# Tuning a Minibinder Against IMP Dehydrogenase

The target was IMP dehydrogenase from Bacillus, an enzyme of guanine nucleotide synthesis; the sequence used may be one domain of it. The binder was a 64-residue minibinder.

Target sequence: GAEDTIKVTDLTEGDIVKVYNVAKDGEVKATSEAVADGGKEATIKVKDLLESTGGTVYVTVTRPNKDESSRTAVKYATEVSEALKANNIVVLNNDGEEDIVRVTGLATGDVINVYDAVTEGEKLGTATVGDKKTAVNVKIKQLGEQAGKVYVTVTKNNKLESARTAKDYIAE

Starting binder sequence: QIYEKRKVRFQNGEIYTADVVRKFKSKDGKTLYKLRLFIPDDDGDLEPLGDPNNHHDTDFIFVD

Here is the predicted structure of the unmutated complex.
Amino acid sequence: GAEDTIKVTDLTEGDIVKVYNVAKDGEVKATSEAVADGGKEATIKVKDLLESTGGTVYVTVTRPNKDESSRTAVKYATEVSEALKANNIVVLNNDGEEDIVRVTGLATGDVINVYDAVTEGEKLGTATVGDKKTAVNVKIKQLGEQAGKVYVTVTKNNKLESARTAKDYIAE
Amino acid sequence: QIYEKRKVRFQNGEIYTADVVRKFKSKDGKTLYKLRLFIPDDDGDLEPLGDPNNHHDTDFIFVD
């Protein structure tokens, strides 16, 4: 897709950032412009460097008249999590208390977000699947008395947030 | 108030113990069940999943 970039902050004028694809040895894969007068950050274009399944890059900073720093490992994710199946979502539209969305078919560390709209909107609640668990109960803001829809995502370890899966719920 | 305890399987494949609080018709004629669902905690004791709430009769099946 669009050109991928890495942003490094907490820099000073003249700093140069370099990106490697290996922790040791190897060749520089990308280099920033020197940080401009008064600047505090650098943005590095990393076209064709990032693996589509995620991975690790290694970043250094070189200050004027100083040796290049040690390499800092930076994990990145480019693969999108597979969207949830609606059948794995159960909405408990409780009267008077926080509502609950139970999601199954998960793995330890999966993060579930529940939203009120197909795009943007507000996050109603979130939860992370516990150690050695395959499901989670997400406490969310009350959905109100009327029927409607919630929109649920999963973010798996080292992946980007999935597309939103709609789930109907019935009135209280 | 009389609760009937049943076992129900939802489309996620899970089987819950459920208090069947009531069975009724919605205004549009659909059959609904107000259920209080339970799941076991880490010690195996049943814990409720919140208050009783409504489900369409097509959301689950009885399996007991």

Structures and outcomes alike were computed, not measured, so whether any of these designs really binds is unknown.

## The site

The binder faced a mixed surface on the target. Strand residues V90, V91, L92 and I100 offered greasy side chains, with R102 and T104 close by. Around them lay polar loop residues N87, N93 and N94, acidic D95, E97 and E172, basic K133, and the small greasy patch of I170 and A171.

In the starting design, binder F10 rested on V90, Q11 and N12 met N87, and E14 formed a salt bridge with R102. Binder L49 and N53 covered L92, while N54 and H56 reached the I170 end. Each mutant below was compared with the baseline, meaning the best design up to that point.

## Strand 2 and the loop before it

The first mutant carried two swaps, E14R and D51E, and was computed to be strongly unfavorable. In the baseline, binder E14 paired its negative charge with target R102 and touched T104, while D51 sat by N94 and E97. The model could not place the mutant reliably, so its new contacts are unknown. A likely reason is that R14 set positive charge against positive R102. The baseline stayed as it was.

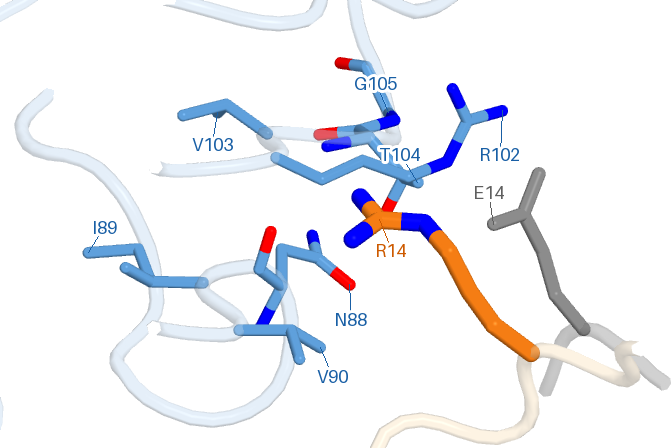
Binder E14R is laid onto the earlier pose near target R102 and T104, with the old side chain gray, the new one orange and the target blue. These views use one predicted model apiece and draw its polar contacts as dashes; the text goes by what most predictions agree on, which may be fewer bonds.

A second mutant combined Q11N with E14I; it was expected to be a much weaker binder. Q11 had lain against target N87, and E14 had held R102. No trustworthy placement came back for this pair either. Isoleucine has no charge to offer R102, which may explain part of the drop, though the shorter N11 could have contributed. Neither swap was kept.

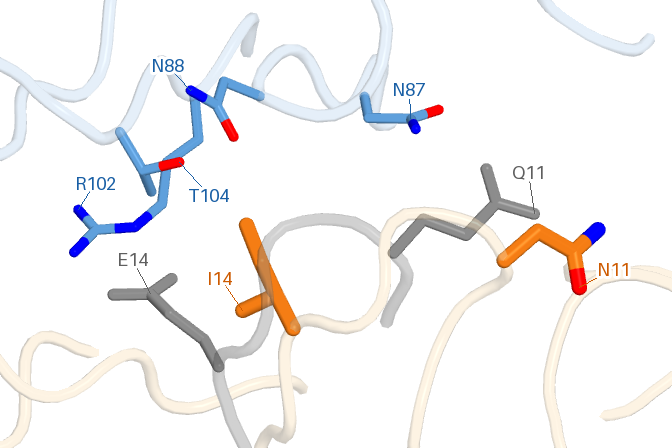
Binder swaps E14I and Q11N are shown beside target N87, R102 and T104.

Y16F and H56E were then made together, and the result was computed to be unfavorable. Binder F16 still lay against target R102, and E56 still touched I170, as H56 had. N12 exchanged its packing on T104 for a hydrogen bond to it. With contacts so similar, the cause is uncertain; one possibility is that a charged glutamate suited greasy I170 poorly. The baseline was unchanged.

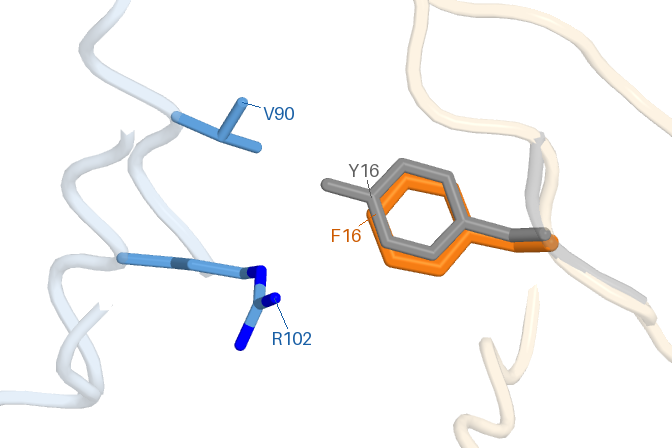
Binder Y16F is shown with target V90 and R102.

The mutant with N12Q and H56W was expected to be a weaker binder. In the baseline, N12 and target N87 were joined backbone to backbone, and N12 also covered T104. Q12 only grazed N87, and W56 left I170 for a slight touch on E172. F10 lost V90, E14 lost its packing on T104, and D42 lost its salt bridge with K133, while N53 gained a side-chain hydrogen bond to the backbone of N93. The longer Q12 may have disturbed the pairing with N87, but W56 changed at the same time. Both swaps were dropped.

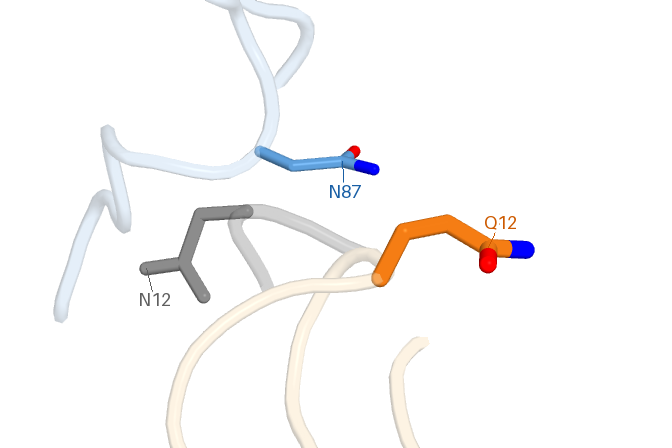
Binder N12Q is shown at target N87, with the old binder laid onto the new pose.

## The loop at L49 and the loop at N12

L49R came with G50E, and this mutant was computed to be strongly unfavorable. Binder L49 had covered target L92, and G50 had made only light contact with N94 and I100. The mutant's pose was too uncertain to read. Replacing a greasy side chain with a charged one beside L92 is a plausible cost. The baseline held.

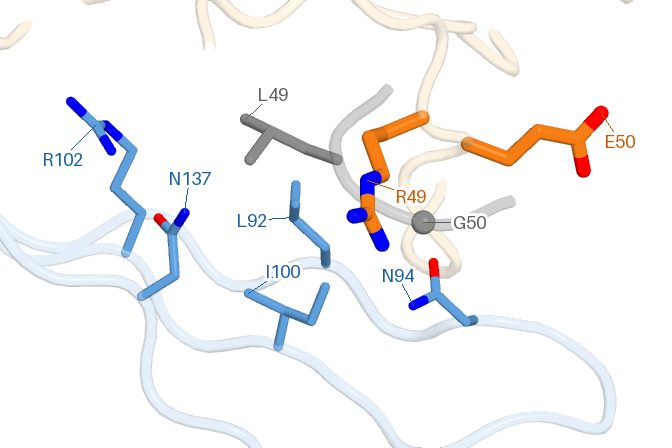
Binder swaps L49R and G50E are laid onto the earlier pose near target L92, N94 and I100.

Q11T and N12D formed the next mutant, expected to be a much weaker binder. Both positions met target N87 in the baseline, and N12 also touched T104. Again the model gave no dependable pose. T11 is shorter than Q11 and may have reached N87 less well, although D12 also brought in a new charge. Neither swap went forward.

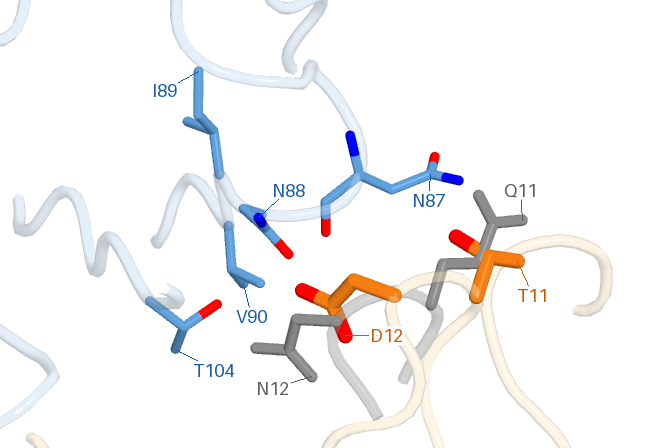
Binder swaps N12D and Q11T are laid onto the earlier pose near target N87 and T104.

## Strands 3 and 5

The mutant with K34R and H56L was computed to be favorable. K34 had made no lasting contact with the target, whereas R34 formed a salt bridge with target D95. L56 stayed on I170, where H56 had been. Opposite charges at R34 and a greasy match at L56 both fit the gain, but the two were not tested apart. Both swaps entered the baseline.

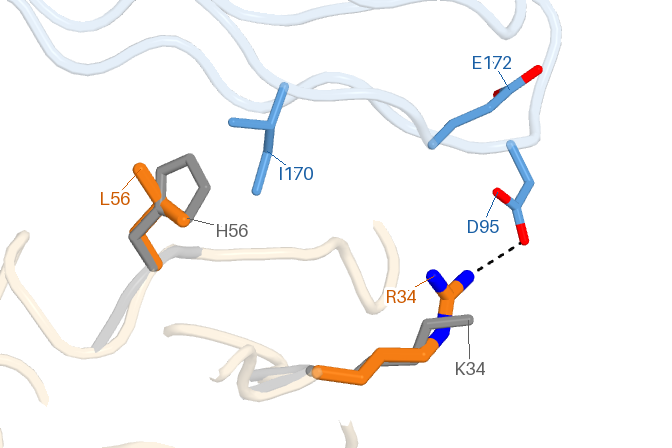
Binder swaps H56L and K34R are shown near target D95, I170 and E172.

On that new baseline, D51E and N53D were expected to make a much weaker binder. D51 had used its backbone to hydrogen-bond target N94, and N53 had covered L92 and hydrogen-bonded N94. The mutant's interface could not be modelled with confidence. N53D put a negative charge where a neutral amide had served, a possible cause, while E51 kept its charge but grew longer. The baseline remained.

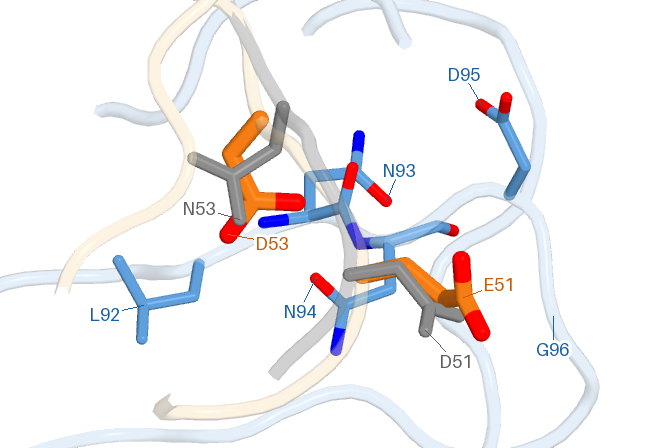
Binder swaps N53D and D51E are laid onto the earlier pose near target L92, N94 and D95.

N12D with N53Y was computed to be strongly unfavorable. In the baseline, N12 paired with target N87, and N53 met L92 and N94. Where the mutant's side chains would settle was left unclear. Tyrosine is far bulkier than asparagine and may not have fitted at 53, but D12 could equally have done harm. Both were set aside.

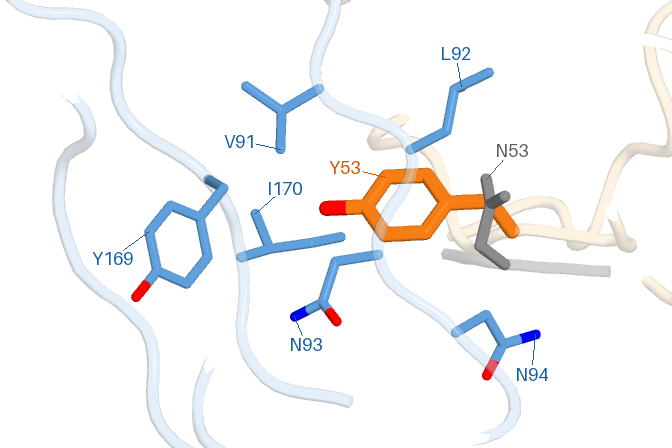
Binder N53Y is shown among target L92, N94 and I170.

## The turn into strand 5

G50P and H55W together were expected to give a stronger binder. H55 had only brushed target V91, L92 and I170; W55 settled on V90 and L92. P50 kept a light touch on N94. Elsewhere, R34 now paired with E172, and P40 packed on R102 and hydrogen-bonded N137 through its backbone. In exchange, Y16 lost R102, D42 its salt bridge with K133, and L49 its contact with N137. The broad, greasy face of tryptophan probably helped on V90 and L92, though P50's share is unknown. Both swaps joined the baseline.

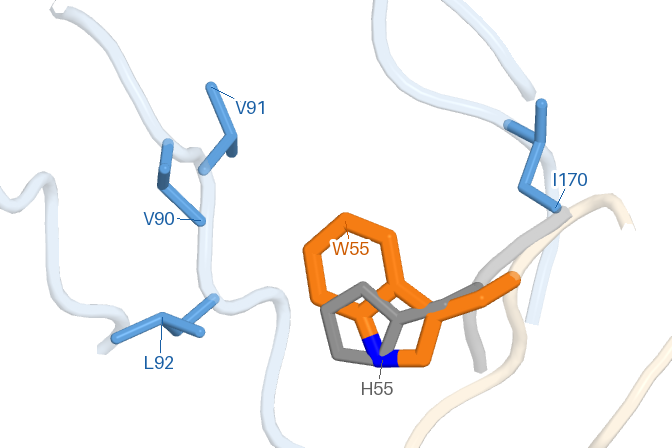
Binder H55W is shown against target V90, V91 and L92.

N12H and L46E were computed to be strongly unfavorable as a pair. H12 still touched target T104 and added N88, but the backbone pairing of N12 with N87 was gone. Y16 gained a hydrogen bond to R102. Losing the N87 pairing may have mattered; L46 touched no target residue before or after, so any effect of E46 is not visible in the contacts. The baseline was retained.

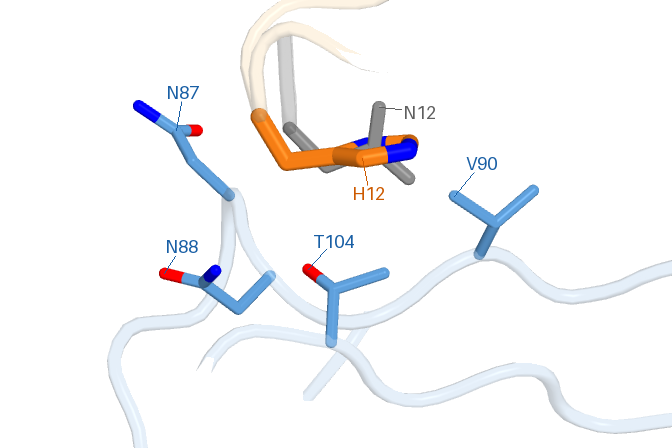
Binder N12H is shown with target N87, N88 and T104.

For E14D and P50L, the mutant was expected to be a much weaker binder. E14 had bridged to target R102, and P50 had lightly touched N94. No firm pose emerged. D14 kept the negative charge but is shorter, so it may have reached R102 less well; L50's part cannot be separated. Neither was adopted.

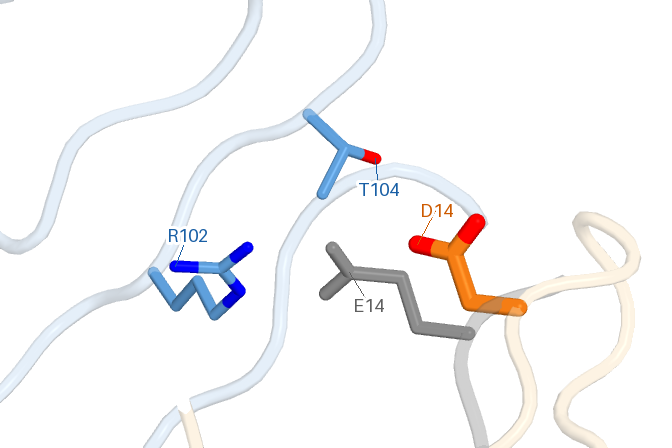
Binder E14D is shown with target R102 and T104.

The pairing of L49M with N53Q was computed to be favorable. M49 kept target L92 and added I100. N53 had made only light contacts in this baseline, but the side chain of Q53 hydrogen-bonded the backbone of V91 and N93 while packing on L92 and N93. P50 now packed on N94, and the side chain of D51 bonded to the backbone of D95. The longer amide of Q53 probably reached partners that N53 had missed, with M49 perhaps adding to the gain. Both swaps were carried forward.

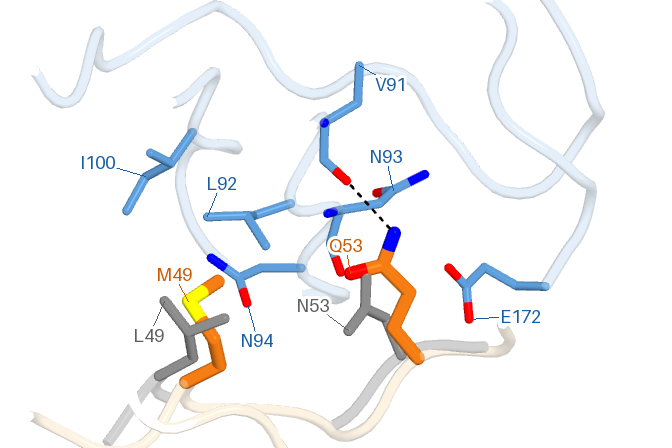
Binder swaps N53Q and L49M are shown near target V91, L92, N93 and I100.

## Strand 3 and the Q11 loop

R34N and I39M made a mutant expected to be a much weaker binder. R34 had bridged to target E172, and N34 held nothing steadily. M39 still covered L92, as I39 had. The lost charge pairing is the clearest candidate for the drop, without ruling out I39M. The baseline stood.

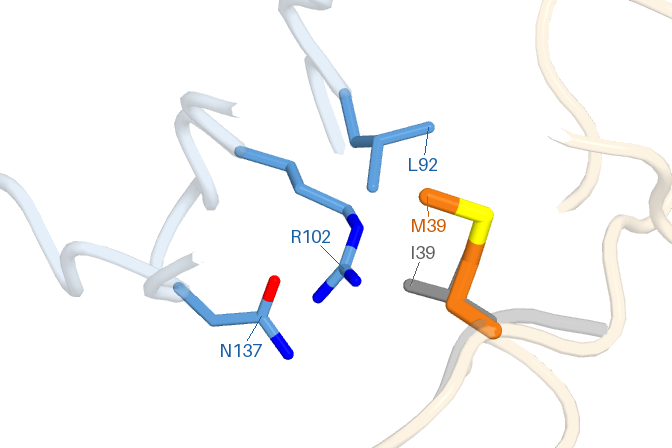
Binder I39M is shown near target L92, R102 and N137.

Q11Y was joined by P40T, and the mutant was computed to be strongly unfavorable. Q11 had rested on target N87, while P40 had met R102 and N137. The prediction left the mutant's position unsettled. Y11 is much bulkier than Q11 and may have crowded the site, though T40 might also be to blame. Neither replaced the baseline residue.

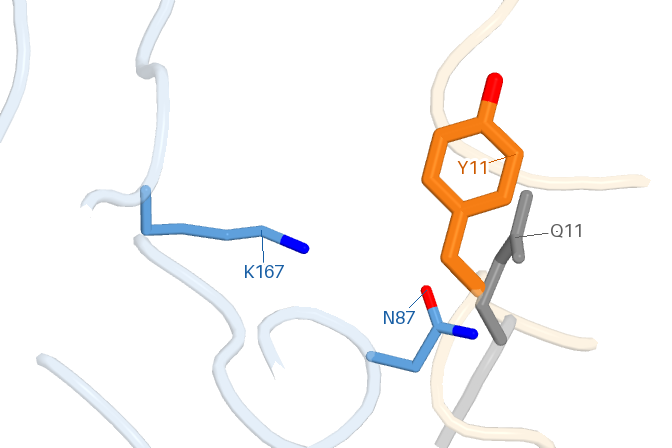
Binder Q11Y is shown with target N87 and K167.

Q11I and L32M were expected to yield a much weaker binder. I11 still lay on target N87, and M32 brushed I170 just as L32 had. N12 gained V90, while L56 lost I170. These modest shifts do not explain so large a drop. The baseline was kept.

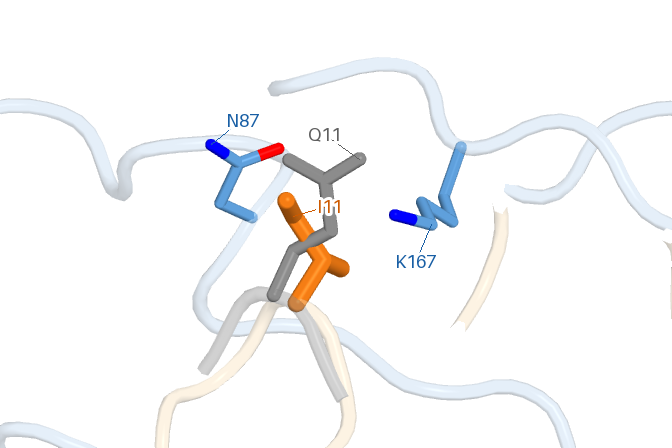
Binder Q11I is shown with target N87 and K167.

## The final interface

The best design was therefore the baseline carrying K34R, H56L, G50P, H55W, L49M and N53Q. It was predicted to be a far stronger binder than the start.

Final binder sequence: QIYEKRKVRFQNGEIYTADVVRKFKSKDGKTLYRLRLFIPDDDGDLEPMPDPQNWLDTDFIFVD

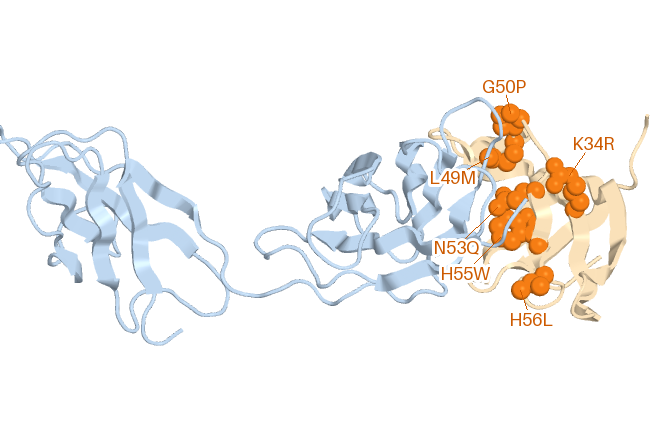
The whole final complex is shown with the target pale blue, the binder pale orange and the changed side chains as orange spheres.

## What this target wants from a binder

The predictions favor greasy side chains over the target's V90, L92, I100 and I170: tryptophan at binder 55, methionine at 49, isoleucine at 39 and leucine at 56. Mutants with arginine at 49, or with glutamate or tryptophan at 56, fared worse.

Charge should be matched. Glutamate at 14 faces target R102, and mutants with arginine, isoleucine or even aspartate there all fell far behind. Arginine at 34 answers the acidic residues D95 and E172.

At 53, a long neutral amide is favored, since glutamine reached the target's backbone, while mutants with aspartate or tyrosine did poorly. Q11 and N12 beside N87 are best left alone: every mutant that changed either one lost ground. Proline at 50 and 40 and aspartate at 51 also look worth keeping.

Because all these swaps were made in pairs, each lesson about a single position remains an inference.